Engineer: The target is a putative cupin superfamily sugar epimerase from Actinomycetes.

Target sequence: MRSDDLIASLDLAPHPEGGCFRRVYTSPLSLGDRAAVTSIYYLMTSAQPEGRLHRNRSDILHYHLEGGPIDYLLLGPDGDLRHERLHADRRDLLVPGGCWKASRLPAGVTYALVAEVVTPGFDFADHEFGTEAALAGSPHLDELRPFLHP

Starting minibinder, 73 residues: GLEAFAAMSEEEQVDLIADAVEEEGDPEIAFQAIAREYVKSPEERVEFWRAVMGMSPEAWSELYDRLEEIKAQ

Backbone model:
Amino acid sequence: MRSDDLIASLDLAPHPEGGCFRRVYTSPLSLGDRAAVTSIYYLMTSAQPEGRLHRNRSDILHYHLEGGPIDYLLLGPDGDLRHERLHADRRDLLVPGGCWKASRLPAGVTYALVAEVVTPGFDFADHEFGTEAALAGSPHLDELRPFLHP
Amino acid sequence: GLEAFAAMSEEEQVDLIADAVEEEGDPEIAFQAIAREYVKSPEERVEFWRAVMGMSPEAWSELYDRLEEIKAQ
Repeated sequence: MRSDDLIASLDLAPHPEGGCFRRVYTSPLSLGDRAAVTSIYYLMTSAQPEGRLHRNRSDILHYHLEGGPIDYLLLGPDGDLRHERLHADRRDLLVPGGCWKASRLPAGVTYALVAEVVTPGFDFADHEFGTEAALAGSPHLDELRPFLHP
Repeated sequence: GLEAFAAMSEEEQVDLIADAVEEEGDPEIAFQAIAREYVKSPEERVEFWRAVMGMSPEAWSELYDRLEEIKAQ
């Protein structure tokens, strides 16, 4: 399978949100108490076709590199839910800091490989998984519930 | 090797992962550190990924709880 080849050749490891990844770059420059930029490869496969809902304080730029389409569900601080798709005809997406993000492979898609560039650089202290409590009162809770932790 | 990881109970696997995250401060670094310890070939990286992804929903839920506790420290 092509996704197995990518895991091996790119030295990917499991990601706590789902899928697998590897850190590619951590800037030696600082922006406050963070690296200026970090970046990863991120691979989603049909073995786990959903990325868990999470929020980061930093902006995350996504670039579609290879494979089939990948869908994003984005809940902004205004409470509005957007659906965005990355593939060959649209390869970039900015998720601003403070937005909740979940992801999924459409039915029949076996994998998608994405680069993610995070600025200010990723720090686990800034990361938050979605919970039922965090979404209490949102009219979008039912649609997002499948992306919460079991 | 990977056989040692696969022979652990799910409770032991969760403890290994959570302890690595606590030590490294970053789950991305922790998973790569575990891979360096237990995976000896590119083919075993695929098997390691499948093993972690194959943990039960209960194991994943426990892992997520542990990760949130580590952030709160």

How does it sit?

Analyst: Nothing here is measured; structures and outcomes alike are computed predictions. Binder helices 3 and 4 surround the target's Pro14 and Pro16 with Pro27, Phe31, Phe48, Trp49 and Val52. Binder Glu28 and Arg50 form salt bridges with target Arg23 and Asp4, while helix 5 reaches target Phe124, Phe129 and Pro150.

Engineer: What is the expected effect of the binder swaps Met53 to Asn and Leu67 to Met?

Analyst: They are expected to enhance binding, so this variant becomes the parent sequence. On helix 5, Leu67 only grazes target Pro16 and Phe124, whereas Met67 settles against both and Phe129, plausibly through its longer, flexible reach. On helix 4, Asn53 keeps the contact with target Gln48. Either swap could be responsible.

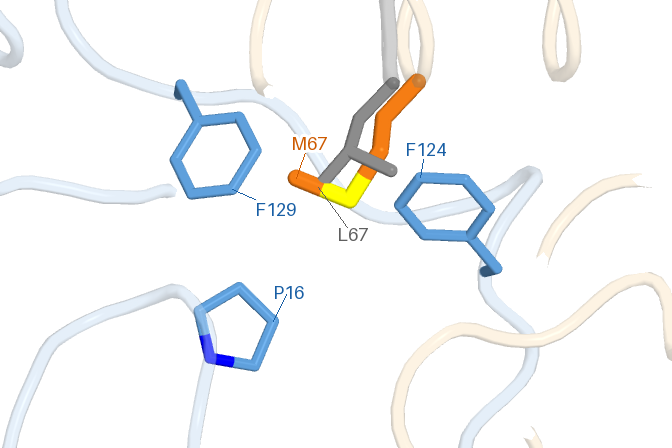
Leu67 to Met near target Pro16, Phe124 and Phe129, with the old side chain gray, the new one orange and target residues blue. These views use one predicted model apiece and draw its polar contacts as dashes; the discussion ignores those that don't recur across predictions.

Engineer: Do Arg50 to Tyr and Asn53 to Phe tend to improve or spoil binding?

Analyst: They tend to spoil it badly in the predictions. Tyr50 trades the salt bridge with target Asp4 for a hydrogen bond. Phe53 adds contacts with target Pro14, Gly18 and Gly19, but its bulk may crowd that spot, and binder Trp60 leaves target Pro16.

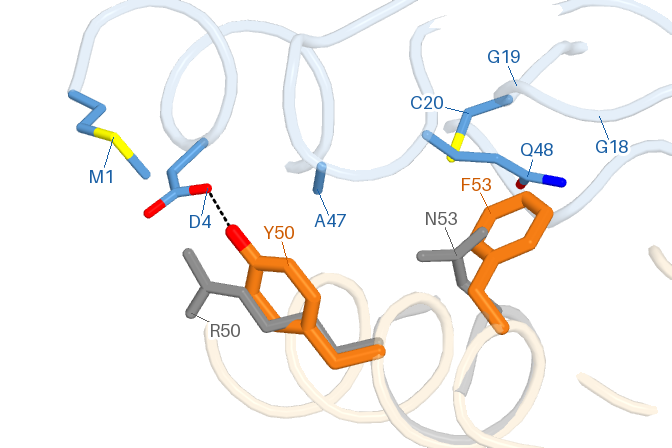
Arg50 to Tyr and Asn53 to Phe, with target Asp4, Gly18, Gly19 and Gln48.

Engineer: Can I order Phe31 to Tyr with Lys71 to Tyr without losing binding?

Analyst: No, predicted binding drops sharply. In the parent sequence, Phe31 covers target Pro14 and Pro16, and Lys71 hydrogen-bonds to the backbone of target His127. The variant cannot be placed reliably, so there are no new contacts to explain the loss.

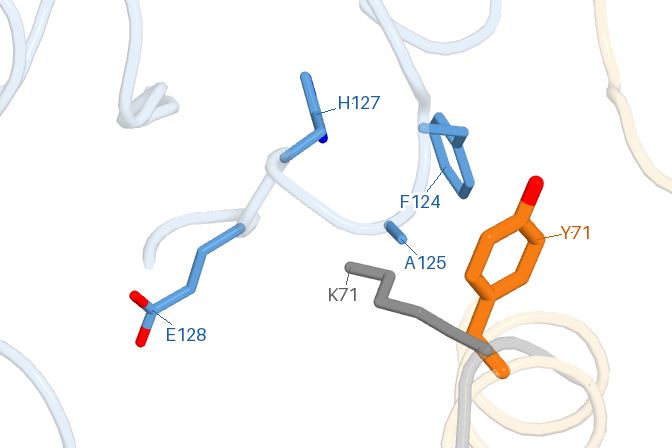
Lys71 to Tyr, with target Phe124, Ala125 and His127.

Engineer: Would a variant with Pro27 to Phe, Glu28 to His and Phe31 to Val beat the parent sequence?

Analyst: Probably not; it is predicted to fall far short. All three lie on helix 3. Phe27 adds target His15, but His28 replaces the salt bridge to target Arg23 with a hydrogen bond, and the smaller Val31 no longer reaches target Pro16. Either loss may contribute.

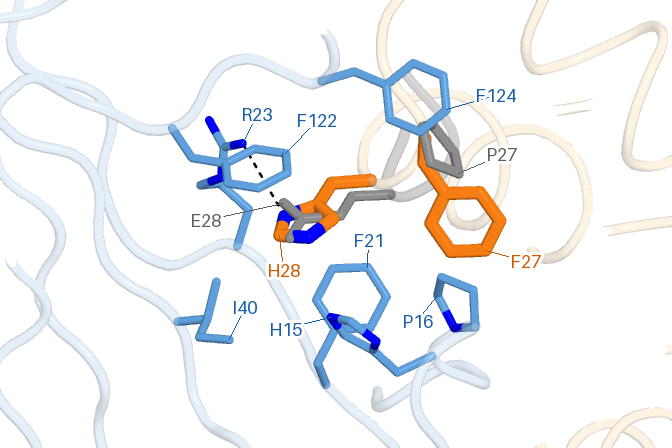
Pro27 to Phe and Glu28 to His, with target His15, Pro16, Phe21 and Arg23.

Engineer: Do Phe31 to Leu and Asn53 to Arg make the association less stable?

Analyst: Yes, the modelled association becomes much less stable. Leu31 keeps target Pro14 but loses Pro16, and Arg53 leaves target Gln48 for Pro14 and Cys20. Binder Arg45 also loses its backbone hydrogen bonds to target Asp11 and Leu12, suggesting a wider disturbance.

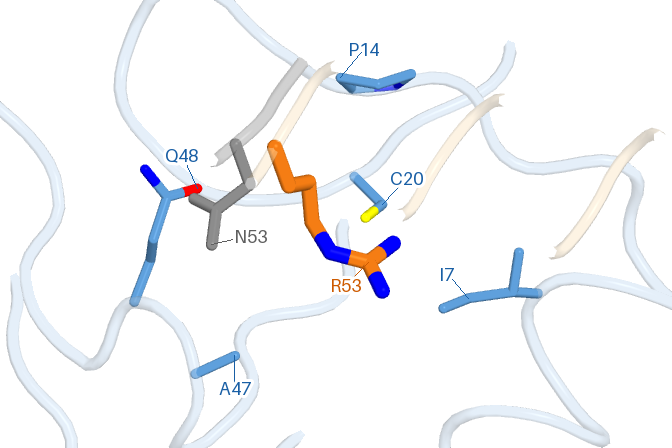
Asn53 to Arg, with target Pro14, Cys20 and Gln48.

Engineer: What should I expect from Gln32 to Glu, Trp49 to Val and Ser61 to Ala?

Analyst: Enhanced binding is predicted, and this becomes the parent sequence. Glu32 gives up backbone hydrogen bonds to target Asp11 and Phe21, and Ala61 one to target Pro150. Val49 loses Trp49's contacts with target Gly19, Thr45 and Ala47, but retains Ile7, Pro14 and Cys20 and adds Ala13. Binder Asn53 now hydrogen-bonds to target Gly19 and Gln48. Removing the large ring may make room for that, though no swap is tested alone.

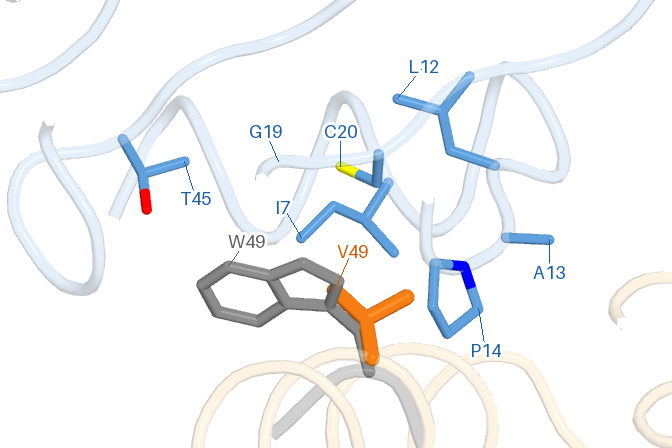
Trp49 to Val, with target Ile7, Ala13, Pro14, Gly19 and Cys20.

Engineer: Do Glu10 to Asp, Glu28 to Gln and Ala35 to Asn help or hurt?

Analyst: They seem to do neither in the predictions, so the parent sequence stays. Position 10, on helix 2, makes no lasting target contact either way. Gln28 hydrogen-bonds to target Arg23 in place of the salt bridge and adds Pro16. Asn35 bonds to the backbone of target Leu12, while binder Arg45 loses its bonds there and at Asp11, so gains and losses may cancel.

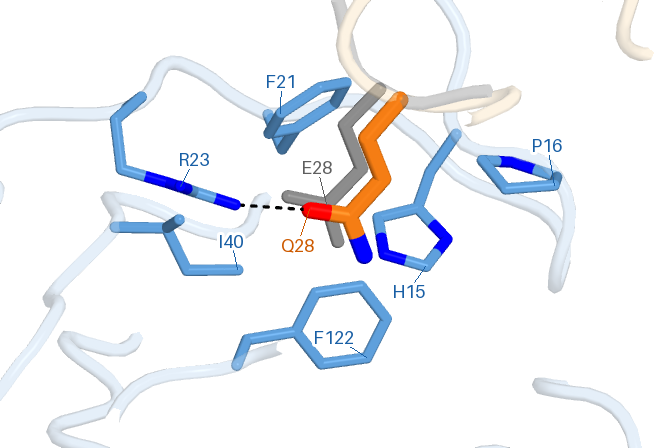
Glu28 to Gln, with target His15, Pro16, Phe21 and Arg23.

Engineer: Is it safe to order Asp26 to Pro, Glu32 to Asp and Lys71 to Glu?

Analyst: No, binding is predicted to drop. Loop position 26 and position 32 have only faint contacts, which dwindle further. The clearer loss is at 71, where Glu merely brushes target Phe124 and loses the bond to His127, probably because a carboxylate cannot donate a hydrogen bond as lysine does.

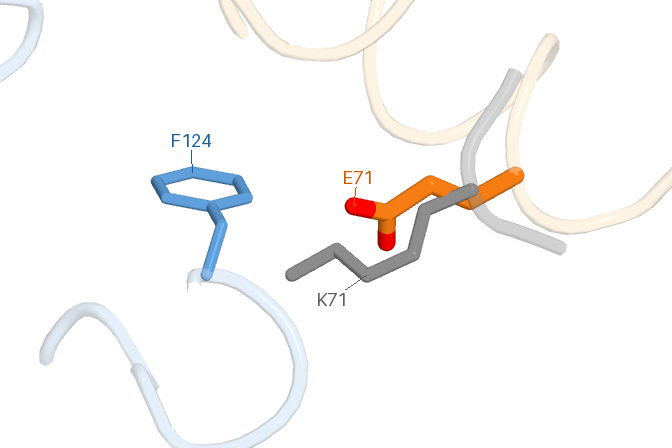
Lys71 to Glu near target Phe124, with the old binder laid onto the new pose.

Engineer: If built, would Glu28 to Lys with Arg45 to Phe outdo the parent sequence?

Analyst: Probably not; its predicted binding falls well short. Lys28 puts a positive charge beside target Arg23, likely turning attraction into repulsion. On helix 4, Phe45 lies along target Ile7, Asp11, Leu12 and Ala13, but a ring cannot replace arginine's backbone hydrogen bonds or its salt bridge to Asp11.

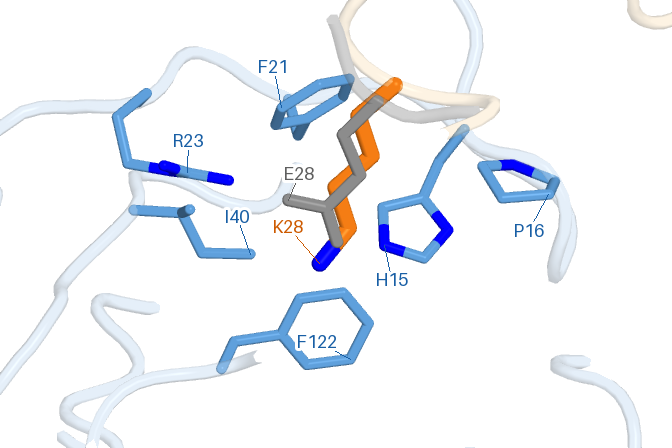
Glu28 to Lys, with target Phe21, Arg23 and Phe122.

Engineer: Do Phe31 to Leu, Val52 to Asp and Tyr64 to Asn destabilize the association?

Analyst: Yes, it is predicted to be far less stable. Leu31 reaches both target prolines this time, but Asp52 sets a charge against nonpolar target Pro14, which is probably costly. The shorter Asn64 loses tyrosine's hydrogen bond to the target's Pro16 backbone and its contact with Pro150.

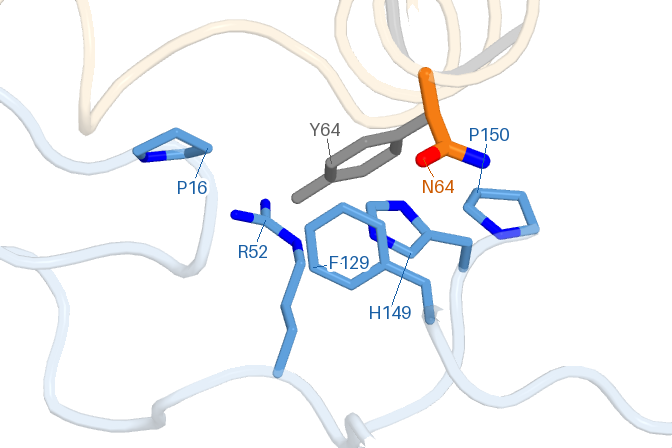
Tyr64 to Asn, with target Pro16, Phe129, His149 and Pro150.

Engineer: What effect is expected from Asp26 to Arg, Met67 to Val and Lys71 to Gly?

Analyst: They are expected to diminish binding greatly. Arg26 gains a salt bridge to target Asp123, but binder Glu28 loses its own to Arg23. Val67 only skims target Phe124, and Gly71 has no lasting contact, so helix 5 appears to lose much of its grip.

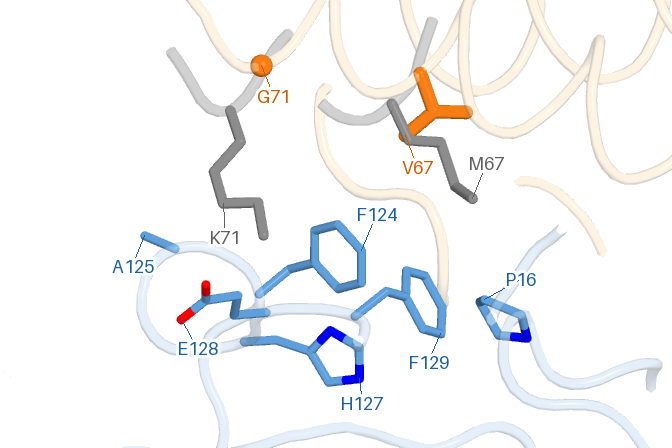
Met67 to Val and Lys71 to Gly, with target Pro16, Phe124, His127 and Phe129.

Engineer: Do Glu68 to Lys and Lys71 to Met tend to improve binding or spoil it?

Analyst: Neither, by the predictions, and the parent sequence is kept. Met71 still touches target Phe124 but loses the His127 bond. Position 68 leaves target Phe129 and, as lysine, bonds to the backbone of target Phe124, Ala125 and His127. It seems to take over the donor's job from one helical turn away.

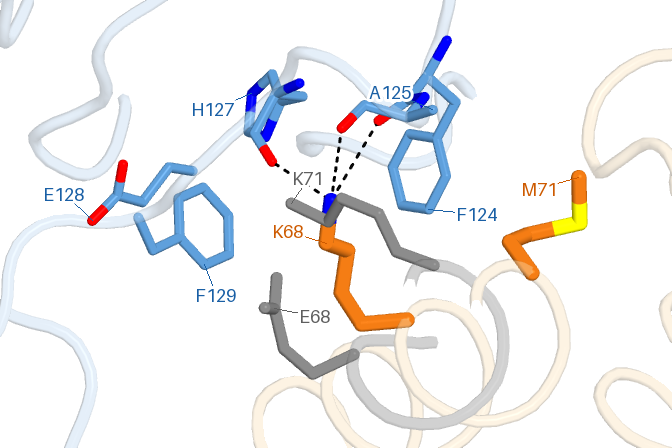
Glu68 to Lys and Lys71 to Met, with target Phe124, Ala125, His127 and Phe129.

Engineer: Could I order Asp26 to Tyr, Phe31 to Lys and Glu32 to Asn without worrying about binding?

Analyst: No, a steep drop is predicted, and no dependable binding arrangement emerges. Asp26 and Glu32 contribute little contact in the parent sequence, so a charge replacing Phe31 over the target's prolines is a plausible cause, though unconfirmed.

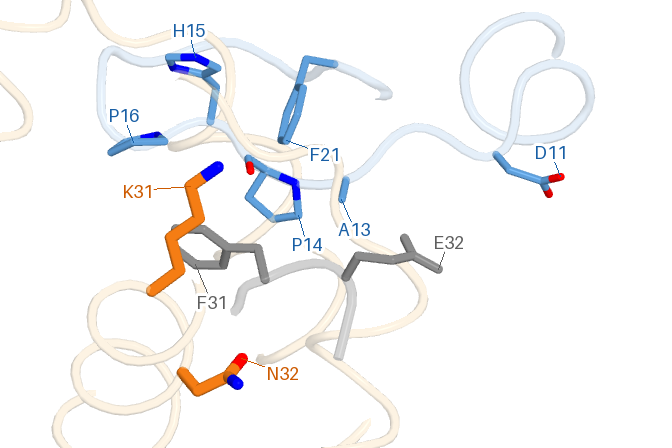
Phe31 to Lys and Glu32 to Asn, laid onto the earlier design's pose, with target Ala13, Pro14, Pro16 and Phe21.

Engineer: Assuming it were built, would Glu28 to Gln with Phe48 to Leu beat the parent sequence?

Analyst: Most likely, yes; it is predicted to bind better and becomes the parent sequence. Gln28 again hydrogen-bonds to target His15 and Arg23 and adds Pro16, so the salt bridge looks dispensable. Leu48 keeps target Pro14 with less bulk, and binder Phe31 gains target His15. Gln28 also appears in an earlier tie with other swaps, so the credit stays uncertain.

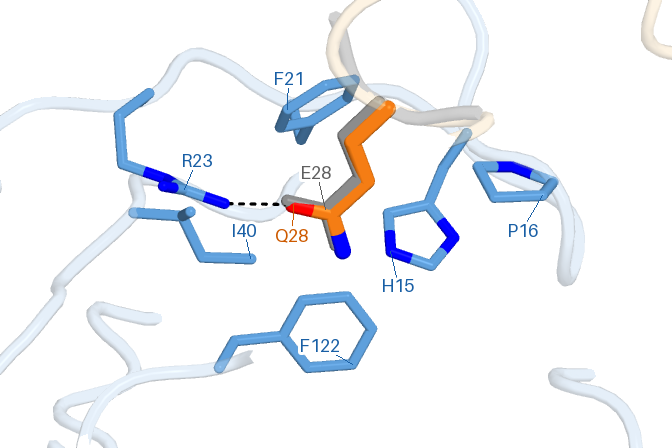
Glu28 to Gln, with target His15, Pro16, Arg23 and Phe122.

Engineer: Do Asp19 to Glu, Val46 to Ala and Leu48 to Phe weaken the association?

Analyst: Yes, it becomes less stable in the model. Position 19 has no lasting contact, Ala46 still meets target Asp4 and Ile7, and Phe48 still meets Pro14, so their contacts explain little. Binder Phe31 does lose target His15 as the ring returns, hinting that leucine fits better at 48.

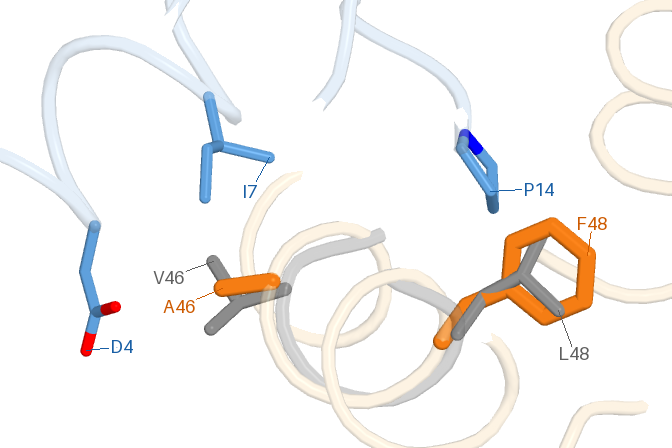
Val46 to Ala and Leu48 to Phe, with target Asp4, Ile7 and Pro14.

Engineer: And the expected effect of Phe31 to Met and Asn53 to Gln?

Analyst: They are expected to diminish binding. Met31 keeps target Pro14 and Pro16 but loses His15. Gln53 retains the bond to target Gly19 but not to Gln48, perhaps because its amide sits one carbon farther out. Binder Tyr64 also loses its bond to target Pro16.

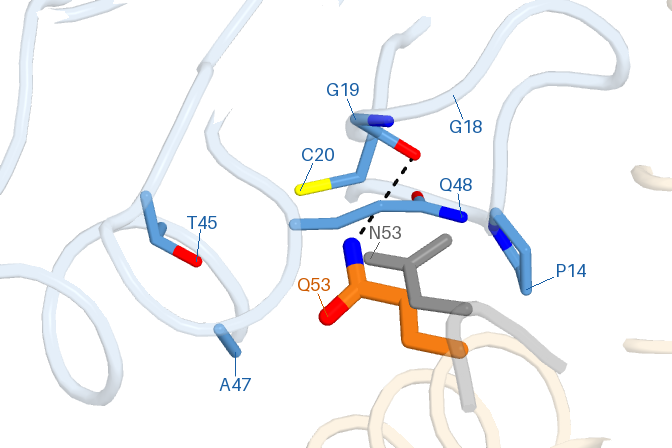
Asn53 to Gln, with target Gly19, Cys20 and Gln48.

Engineer: Which design comes out best overall?

Analyst: The one carrying Glu28 to Gln, Gln32 to Glu, Phe48 to Leu, Trp49 to Val, Met53 to Asn, Ser61 to Ala and Leu67 to Met. It is predicted to bind far better than the start, with a confidently modelled interface.

Final sequence: GLEAFAAMSEEEQVDLIADAVEEEGDPQIAFEAIAREYVKSPEERVELVRAVNGMSPEAWAELYDRMEEIKAQ

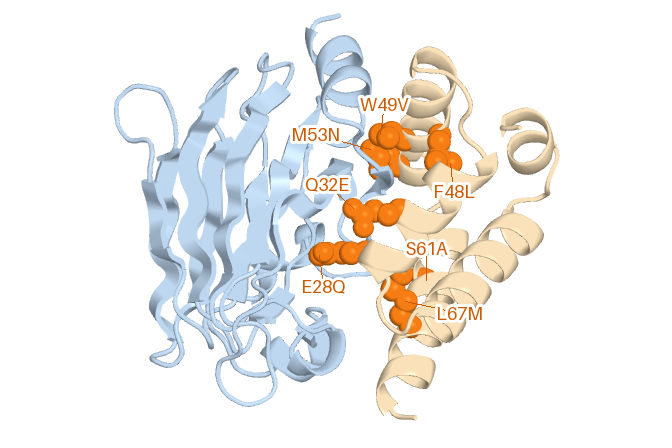
The whole final complex, with the target pale blue, the binder pale orange and side chains that differ from the start as orange spheres.

Engineer: So what does this target want from a binder?

Analyst: Swaps come in groups, so each preference is an inference. The predictions favor nonpolar cover around target Pro14 and Pro16: Phe at binder position 31, with compact Leu48, Val49 and Val52. They favor polar groups of suitable reach around that core: Gln28 for target His15 and Arg23, Arg45 for Asp11 and Leu12, Arg50 for Asp4, and Asn53 for Gly19 and Gln48. On helix 5 they favor Tyr64, Met67 against target Phe129, and a lysine at 71 or 68 for the backbone at His127.

They disfavor replacing Phe31, enlarging Asn53, shortening the helix 5 contact residues 64, 67 and 71, and placing charge against target Pro14 or a positive charge beside Arg23.